Nanobody substitutions against Striga cysteine proteinase inhibitor 4

The target is cysteine proteinase inhibitor 4 from Striga, possibly one domain of it.

Target sequence: MTLSSGYFLSMLFSILLTTLVLTEGYNRDMKNLTNPNDPNVLTVAKFAVTKYNMIARQKLNFLTVIKAHKEVLSGMLTVYQLIMTAKNNDSFNPETYYACVRSKARLKNPTLESFF

Starting nanobody, numbered sequentially rather than by an antibody scheme: DVQLQESGGGSVQAGGSLTLSCTASGLTYRIDAMGWYRQAPGKERELIATIRSSGGTLYKDSVQGRFIITRDNTGDNTKSTVTLQMNRLKPEDTAVYYCNTERKETFERTWGQGTRVTVSS

Predicted complex (target, then binder):
Amino acid sequence: MTLSSGYFLSMLFSILLTTLVLTEGYNRDMKNLTNPNDPNVLTVAKFAVTKYNMIARQKLNFLTVIKAHKEVLSGMLTVYQLIMTAKNNDSFNPETYYACVRSKARLKNPTLESFF
Amino acid sequence: DVQLQESGGGSVQAGGSLTLSCTASGLTYRIDAMGWYRQAPGKERELIATIRSSGGTLYKDSVQGRFIITRDNTGDNTKSTVTLQMNRLKPEDTAVYYCNTERKETFERTWGQGTRVTVSS
Repeated sequence: MTLSSGYFLSMLFSILLTTLVLTEGYNRDMKNLTNPNDPNVLTVAKFAVTKYNMIARQKLNFLTVIKAHKEVLSGMLTVYQLIMTAKNNDSFNPETYYACVRSKARLKNPTLESFF
Repeated sequence: DVQLQESGGGSVQAGGSLTLSCTASGLTYRIDAMGWYRQAPGKERELIATIRSSGGTLYKDSVQGRFIITRDNTGDNTKSTVTLQMNRLKPEDTAVYYCNTERKETFERTWGQGTRVTVSS
């Protein structure tokens, strides 16, 4: 039975390299993710729905956050991006919405930057 | 990378109309929404209208019935164009108007450079 050390080592190296790449990609994607049930995330979600309702004269009812992303920018600004569910009184089913909120530290002066 | 090209801004008297256009190019994936936002001097950028890939639209109340957002899906899959028809313009509509694209899965946002709209009384 012929066993090539170079062939076997190359296969192991490829497996290790693939694992490292997947781990680095996973860590990068998760670096700014935050717990959807974090009290600050929930506060931001409710602000986003309230502000959207004022801007668009709508009556969405916030339900839950599905996914949340938080990034601290220079100048002590924080950007929250949320995927959440909310229900319009006129619809039978909840729908999924995206919101982006920028705030200062401790959720001061929040601004709704995007909603859809 | 997604690239946005806006056009259609300019000056108009109150009661007039303008049509803004924005083409997103360099698309290698689905864009979940495109939208128009505006920023007047000394004010924060505000949502005006969005259109989802499914066709659903959202409008700021003060432009509802005056502004119409549409999305053109003709052509290849690497481009998407959004249009904002602005009717019965008022001086308070004066601002720089920004187009954007947003993708839910990655939280990626792309903004255009802006096109100025001036409405004189």

All structures and binding effects here are computed predictions, untested by experiment.

Candidate 1. What is the expected effect of the nanobody substitution Arg109Tyr on binding?

Result: It is expected to diminish binding greatly. Arg109, in the CDR3 loop, forms a salt bridge with the target's Glu113, which neutral tyrosine cannot reproduce. The variant cannot be placed reliably on the target, so its contacts are unknown.

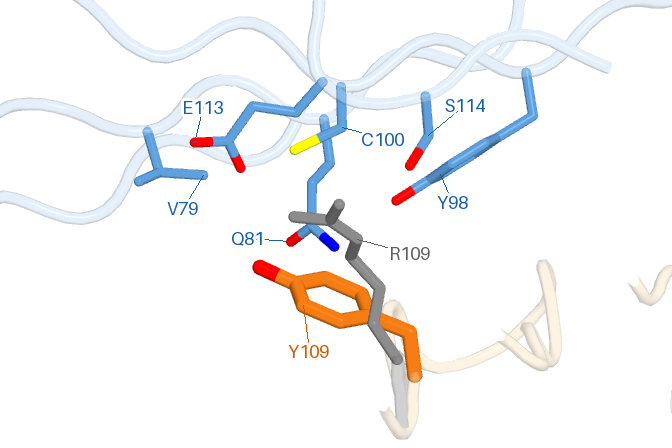
Arg109Tyr overlaid on the earlier pose near target Tyr98 and Glu113, with the old side chain gray, the new one orange and target residues blue. Only one of the repeated predictions is pictured each time, with dashes for its possible hydrogen bonds; the description keeps to bonds found in a majority of the models.

Candidate 2. Would Arg52Leu, Leu58Tyr, Phe107Ala and Arg109Lys together be expected to raise or lower binding?

Result: They are predicted to lower it sharply. In CDR2, Arg52 pairs with target Glu95 and Leu58 touches target Tyr52. In CDR3, Phe107 covers target Lys67, His69, Gln81, Leu82, Ile83 and Tyr98, far more than alanine could. No dependable binding geometry emerges, and no single substitution can be blamed.

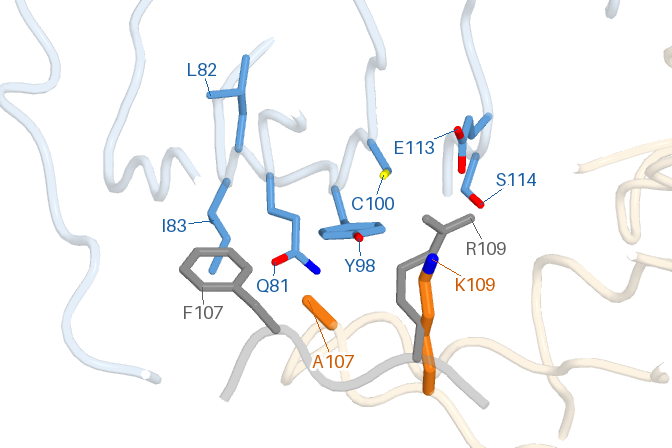
Phe107Ala and Arg109Lys near target Gln81, Ile83 and Glu113.

Candidate 3. Is the combination of Arg52Thr, Glu102Asp, Lys104Ser and Arg109Leu predicted to be affinity-enhancing, affinity-reducing or neutral?

Result: Roughly neutral in the prediction, so the starting design stays. The nanobody binds in a different pose, trading the salt bridges of both arginines for contacts from Thr52 to target Gln81 and from Leu109 to target Phe116. In CDR3, Asp102 keeps a hydrogen bond to target Ser114 but loses the one to Tyr98, and Ser104 makes no lasting contact.

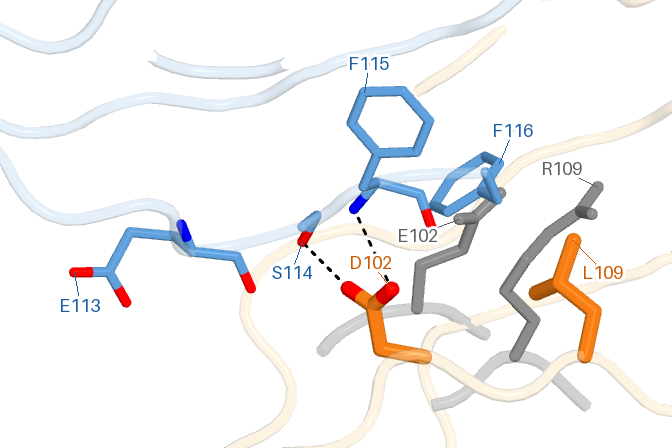
Glu102Asp and Arg109Leu near target Glu113 through Phe116, with the old binder overlaid on the new pose.

Candidate 4. Is Leu58Ile predicted to weaken binding?

Result: No, it is predicted to strengthen it, and this becomes the best design so far. Leucine at this CDR2 position touches target Tyr52, while isoleucine also reaches Phe115 and Phe116. Branching closer to the backbone may fit this aromatic cluster better. The nanobody's Lys104 gives up its contact with target Phe116.

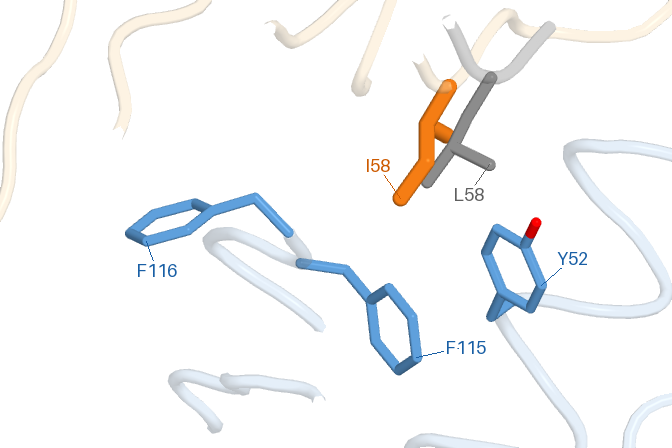
Leu58Ile beside target Tyr52, Phe115 and Phe116.

Candidate 5. With Glu102Asn, Arg103Asn, Lys104Gln and Phe107Trp, is the nanobody still expected to hold the target as well?

Result: Yes, and even better in the model, so all four CDR3 substitutions carry forward. Trp107 keeps phenylalanine's contacts and adds target Ala68, as suits a larger ring. Asn102 preserves the hydrogen bond to target Tyr98, Gln104 adds packing there, and position 103 stays off the interface. The nanobody's Asn100 and Trp111 also gain contacts with target Ser114 and Glu113, respectively. The credit belongs to the group.

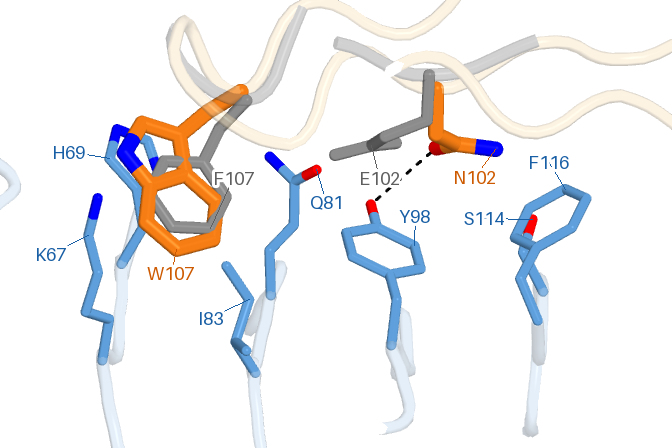
Phe107Trp and Glu102Asn near target His69, Gln81, Tyr98 and Phe116.

Candidate 6. Is the variant with Gly35Pro, Thr50Ile, Ile58Phe and Arg109Glu predicted to bind less well than the best design so far?

Result: Yes, far less well by prediction, and its placement is uncertain. Gly35 in CDR1 and Thr50 and Ile58 in CDR2 all lie against or near target Phe116, so larger side chains could crowd it. Glu109 would also face a like charge in target Glu113. These possible causes cannot be separated here.

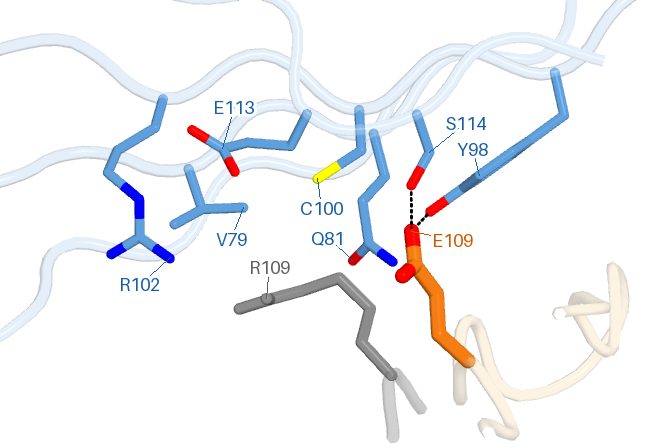
Arg109Glu near target Gln81, Arg102 and Glu113.

Candidate 7. How are Ile51Tyr, Tyr59Phe, Asn102Gly and Gln104Arg expected to affect binding?

Result: They are expected to diminish it greatly. Gly102 has no side chain to bond with target Tyr98, and Arg104 keeps only target Ile83. The two CDR2 positions have little direct contact before or after. Framework residues Tyr37 and Leu47 also lose their hold on target Phe115, suggesting a wider disturbance.

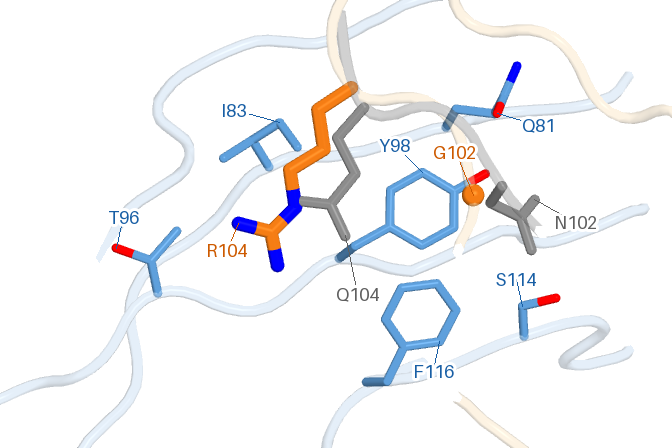
Gln104Arg and Asn102Gly near target Ile83, Tyr98 and Phe116.

Candidate 8. Would Gly35Ser be expected to raise or lower binding relative to the best design so far?

Result: It is expected to lower it considerably. Both glycine and serine only graze target Phe116, but nearby contacts shift. The nanobody's Tyr37 swaps its hydrogen bond to the backbone of target Phe115 for bonds to Glu113 and Ser114, and its Leu47 leaves target Ile55. Even a small side chain here may disturb how the framework sits.

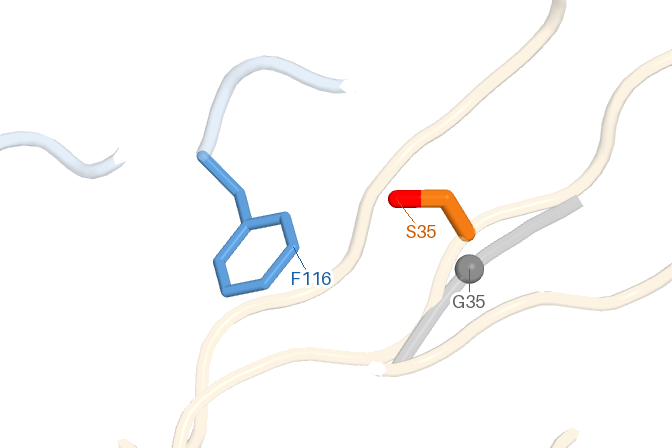
Gly35Ser beside target Phe116.

Candidate 9. On the current design, is Arg109Tyr predicted to be affinity-enhancing, affinity-reducing or neutral?

Result: Affinity-reducing, according to the model. Tyrosine keeps arginine's contact with target Gln81 but loses Cys100 and the Glu113 salt bridge. The nanobody's Asn100 and Trp111 lose their contacts too. Removing a positive charge near target Arg102 apparently does not compensate.

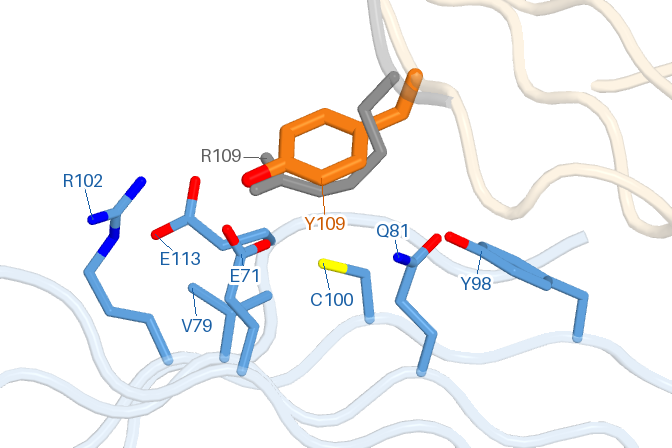
Arg109Tyr near target Gln81, Cys100, Arg102 and Glu113.

Candidate 10. Is Gly35Pro alone predicted to weaken binding?

Result: Yes, the predicted loss is large. Proline presses more closely on target Phe116, but the nanobody's Tyr37 loses its bond to target Phe115 and Leu47 loses both target Ile55 and Phe115. As with serine, filling this space seems to unseat the neighbors.

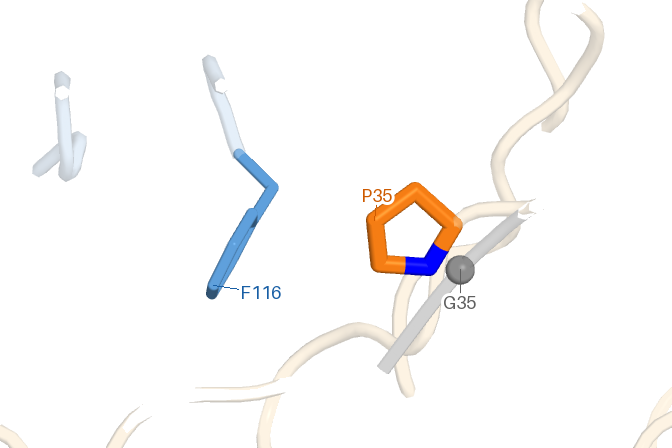
Gly35Pro beside target Phe116.

Candidate 11. Is the Arg109His variant still expected to hold the target as well as before?

Result: No, its predicted hold is much weaker. Histidine hydrogen-bonds to target Tyr98 and still touches Cys100, but it is shorter and mostly uncharged, and the Glu113 salt bridge disappears. Elsewhere, the nanobody's Arg52 parts from target Glu95, and Leu47 from target Ile55 and Phe115.

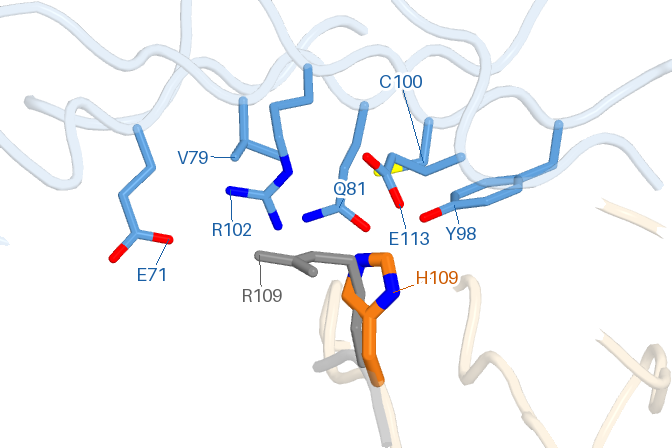
Arg109His near target Tyr98, Cys100 and Glu113.

Candidate 12. Is the Gln104Lys variant expected to bind less well than the best design so far?

Result: No, it is predicted to bind better and becomes the best design so far. The restored lysine touches target Ile83 but drops glutamine's contact with Tyr98, and the nanobody's Asn100 loses its hydrogen bond to target Ser114. The contacts do not explain this gain.

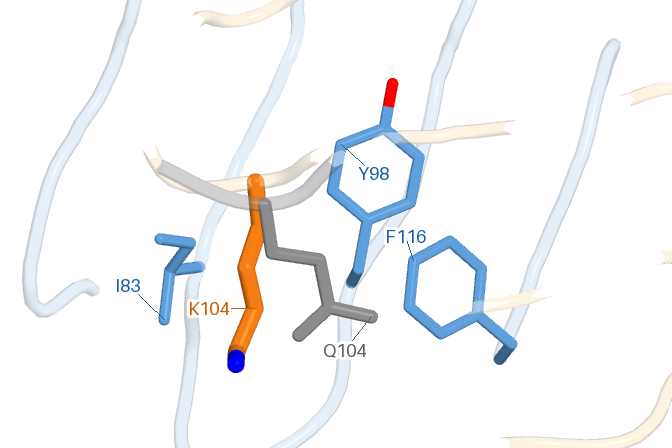
Gln104Lys near target Ile83, Tyr98 and Phe116.

Candidate 13. What effect on binding is expected from Ile58Leu, Asn102Arg, Trp107Phe and Arg109Lys?

Result: They are expected to diminish it greatly. The pose changes so that two loops roughly trade places: Leu58 takes the target patch around His69 and Gln81, while Phe107 moves to target Tyr52, Ile55 and Ala56. Arg102 and Lys109 only brush the target, without the former hydrogen bond and salt bridge.

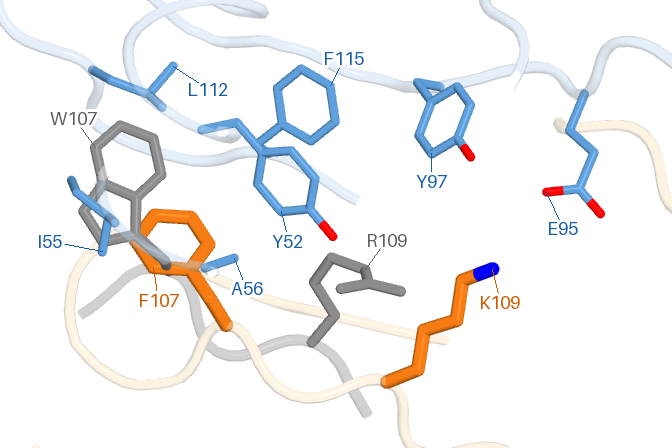
Trp107Phe and Arg109Lys near target Tyr52, Ile55 and Glu95, with the old binder overlaid on the new pose.

Candidate 14. Would Tyr59Asn, Asn100Phe, Trp107Gln and Arg109Lys be expected to raise or lower binding?

Result: They are predicted to lower it steeply, and the model finds no convincing arrangement. Tyr59 and Asn100 make only marginal contacts beforehand. Glutamine lacks the broad ring that Trp107 spreads across the target, and lysine keeps arginine's charge with less reach, though any of the four could contribute.

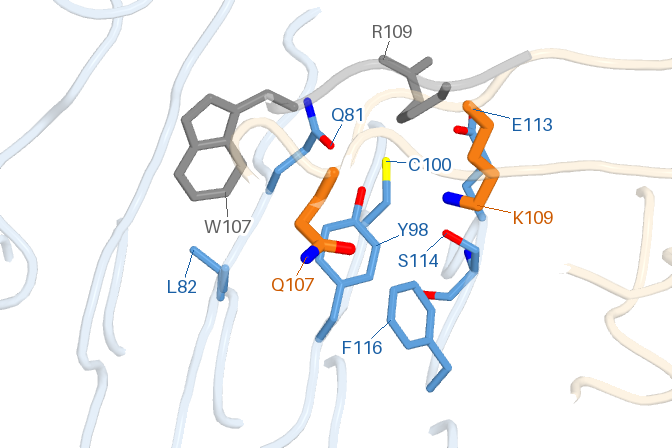
Trp107Gln and Arg109Lys overlaid on the earlier pose near target Gln81, Tyr98 and Glu113.

Candidate 15. Is the combination of Thr50Ile, Asn102Tyr, Lys104Phe and Arg109Leu predicted to be affinity-enhancing, affinity-reducing or neutral?

Result: Strongly affinity-reducing in the prediction. All four new side chains touch the target, but three polar links vanish: Thr50 to the backbone of target Phe115, Asn102 to target Tyr98 and Arg109 to target Glu113. The nanobody's Leu47 and Ile58 also leave target Phe115. Hydrophobic bulk seems a poor substitute, even with new hydrogen bonds elsewhere.

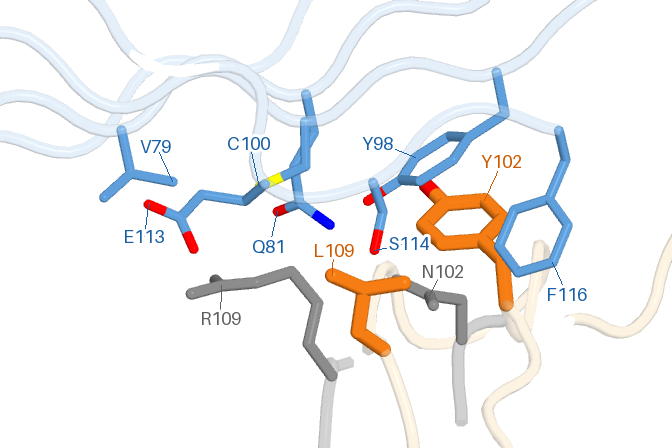
Arg109Leu and Asn102Tyr near target Tyr98, Glu113 and Phe116.

Candidate 16. Is Ile58Leu alone predicted to weaken binding?

Result: Yes, predicted binding falls. Both residues touch target Tyr52, Phe115 and Phe116, so the contacts do not explain the difference. The result agrees with candidate 4 and suggests that isoleucine's shape matters.

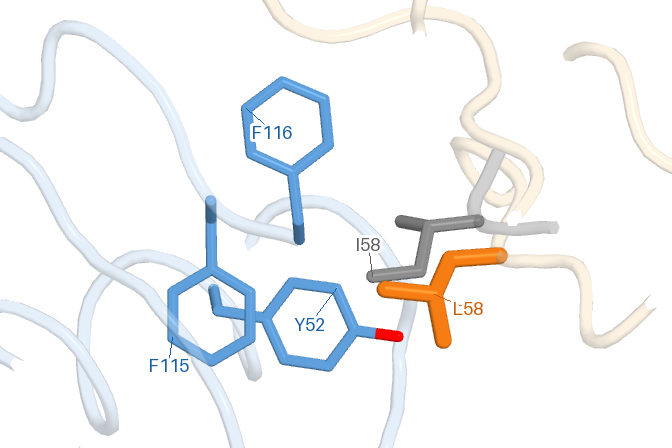
Ile58Leu beside target Tyr52, Phe115 and Phe116.

Candidate 17. With lysine back at 104, is the Arg109Tyr variant expected to hold the target as well as the best design so far?

Result: No, it is predicted to hold on far less well. Tyrosine rests against target Val79 and Gln81 but again gives up Cys100 and the Glu113 salt bridge, pointing to the value of that charge pair.

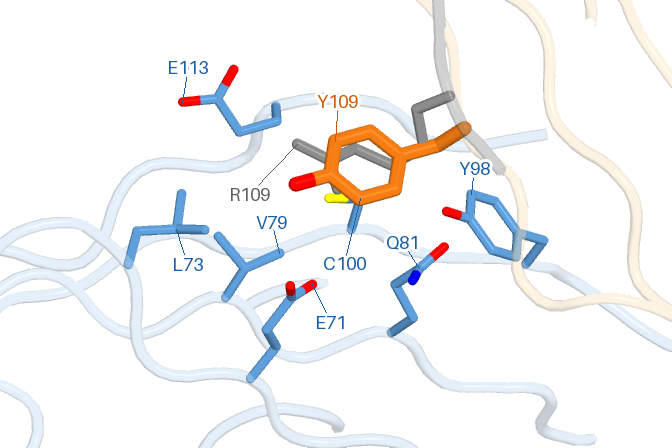
Arg109Tyr near target Val79, Gln81, Cys100 and Glu113.

The best design overall is candidate 12, which carries Leu58Ile, Glu102Asn, Arg103Asn and Phe107Trp. It is predicted to bind far better than the starting nanobody, with a confidently modeled interface.

Final sequence: DVQLQESGGGSVQAGGSLTLSCTASGLTYRIDAMGWYRQAPGKERELIATIRSSGGTIYKDSVQGRFIITRDNTGDNTKSTVTLQMNRLKPEDTAVYYCNTNNKETWERTWGQGTRVTVSS

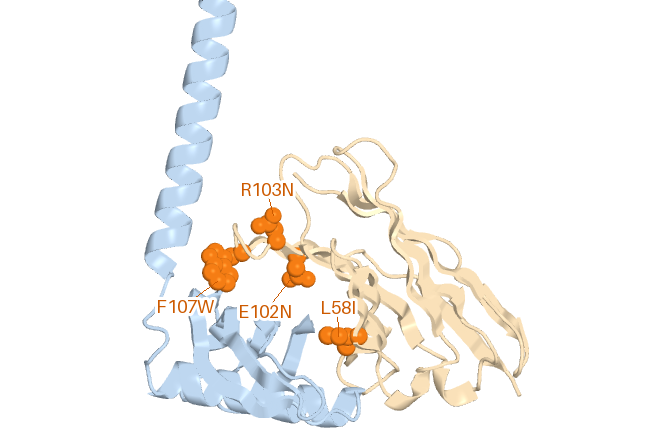
The final complex, with the target pale blue, the nanobody pale orange and side chains that differ from the start as orange spheres.

The predictions favor a binder that fits closely around the target's Tyr52, Phe115 and Phe116. The nanobody does this with isoleucine rather than leucine at 58, supported by Leu47 and a hydrogen bond from Thr50. Its Tyr37 meets target Ser114 and its Asp61 pairs with target Arg57, though neither position is varied here.

In CDR3, they favor a large aromatic at 107 over target His69, Gln81 and Ile83, and a hydrogen-bonding side chain at 102 for target Tyr98, although the tryptophan and asparagine are introduced only within a group. Lysine is preferred to glutamine at 104, and arginine at 109 supplies the salt bridge to target Glu113.

They argue against serine or proline in place of Gly35, tyrosine or histidine in place of Arg109, and exchanging several polar links for hydrophobic bulk. Losing Arg109 is tolerated only in one combination that binds in a different pose.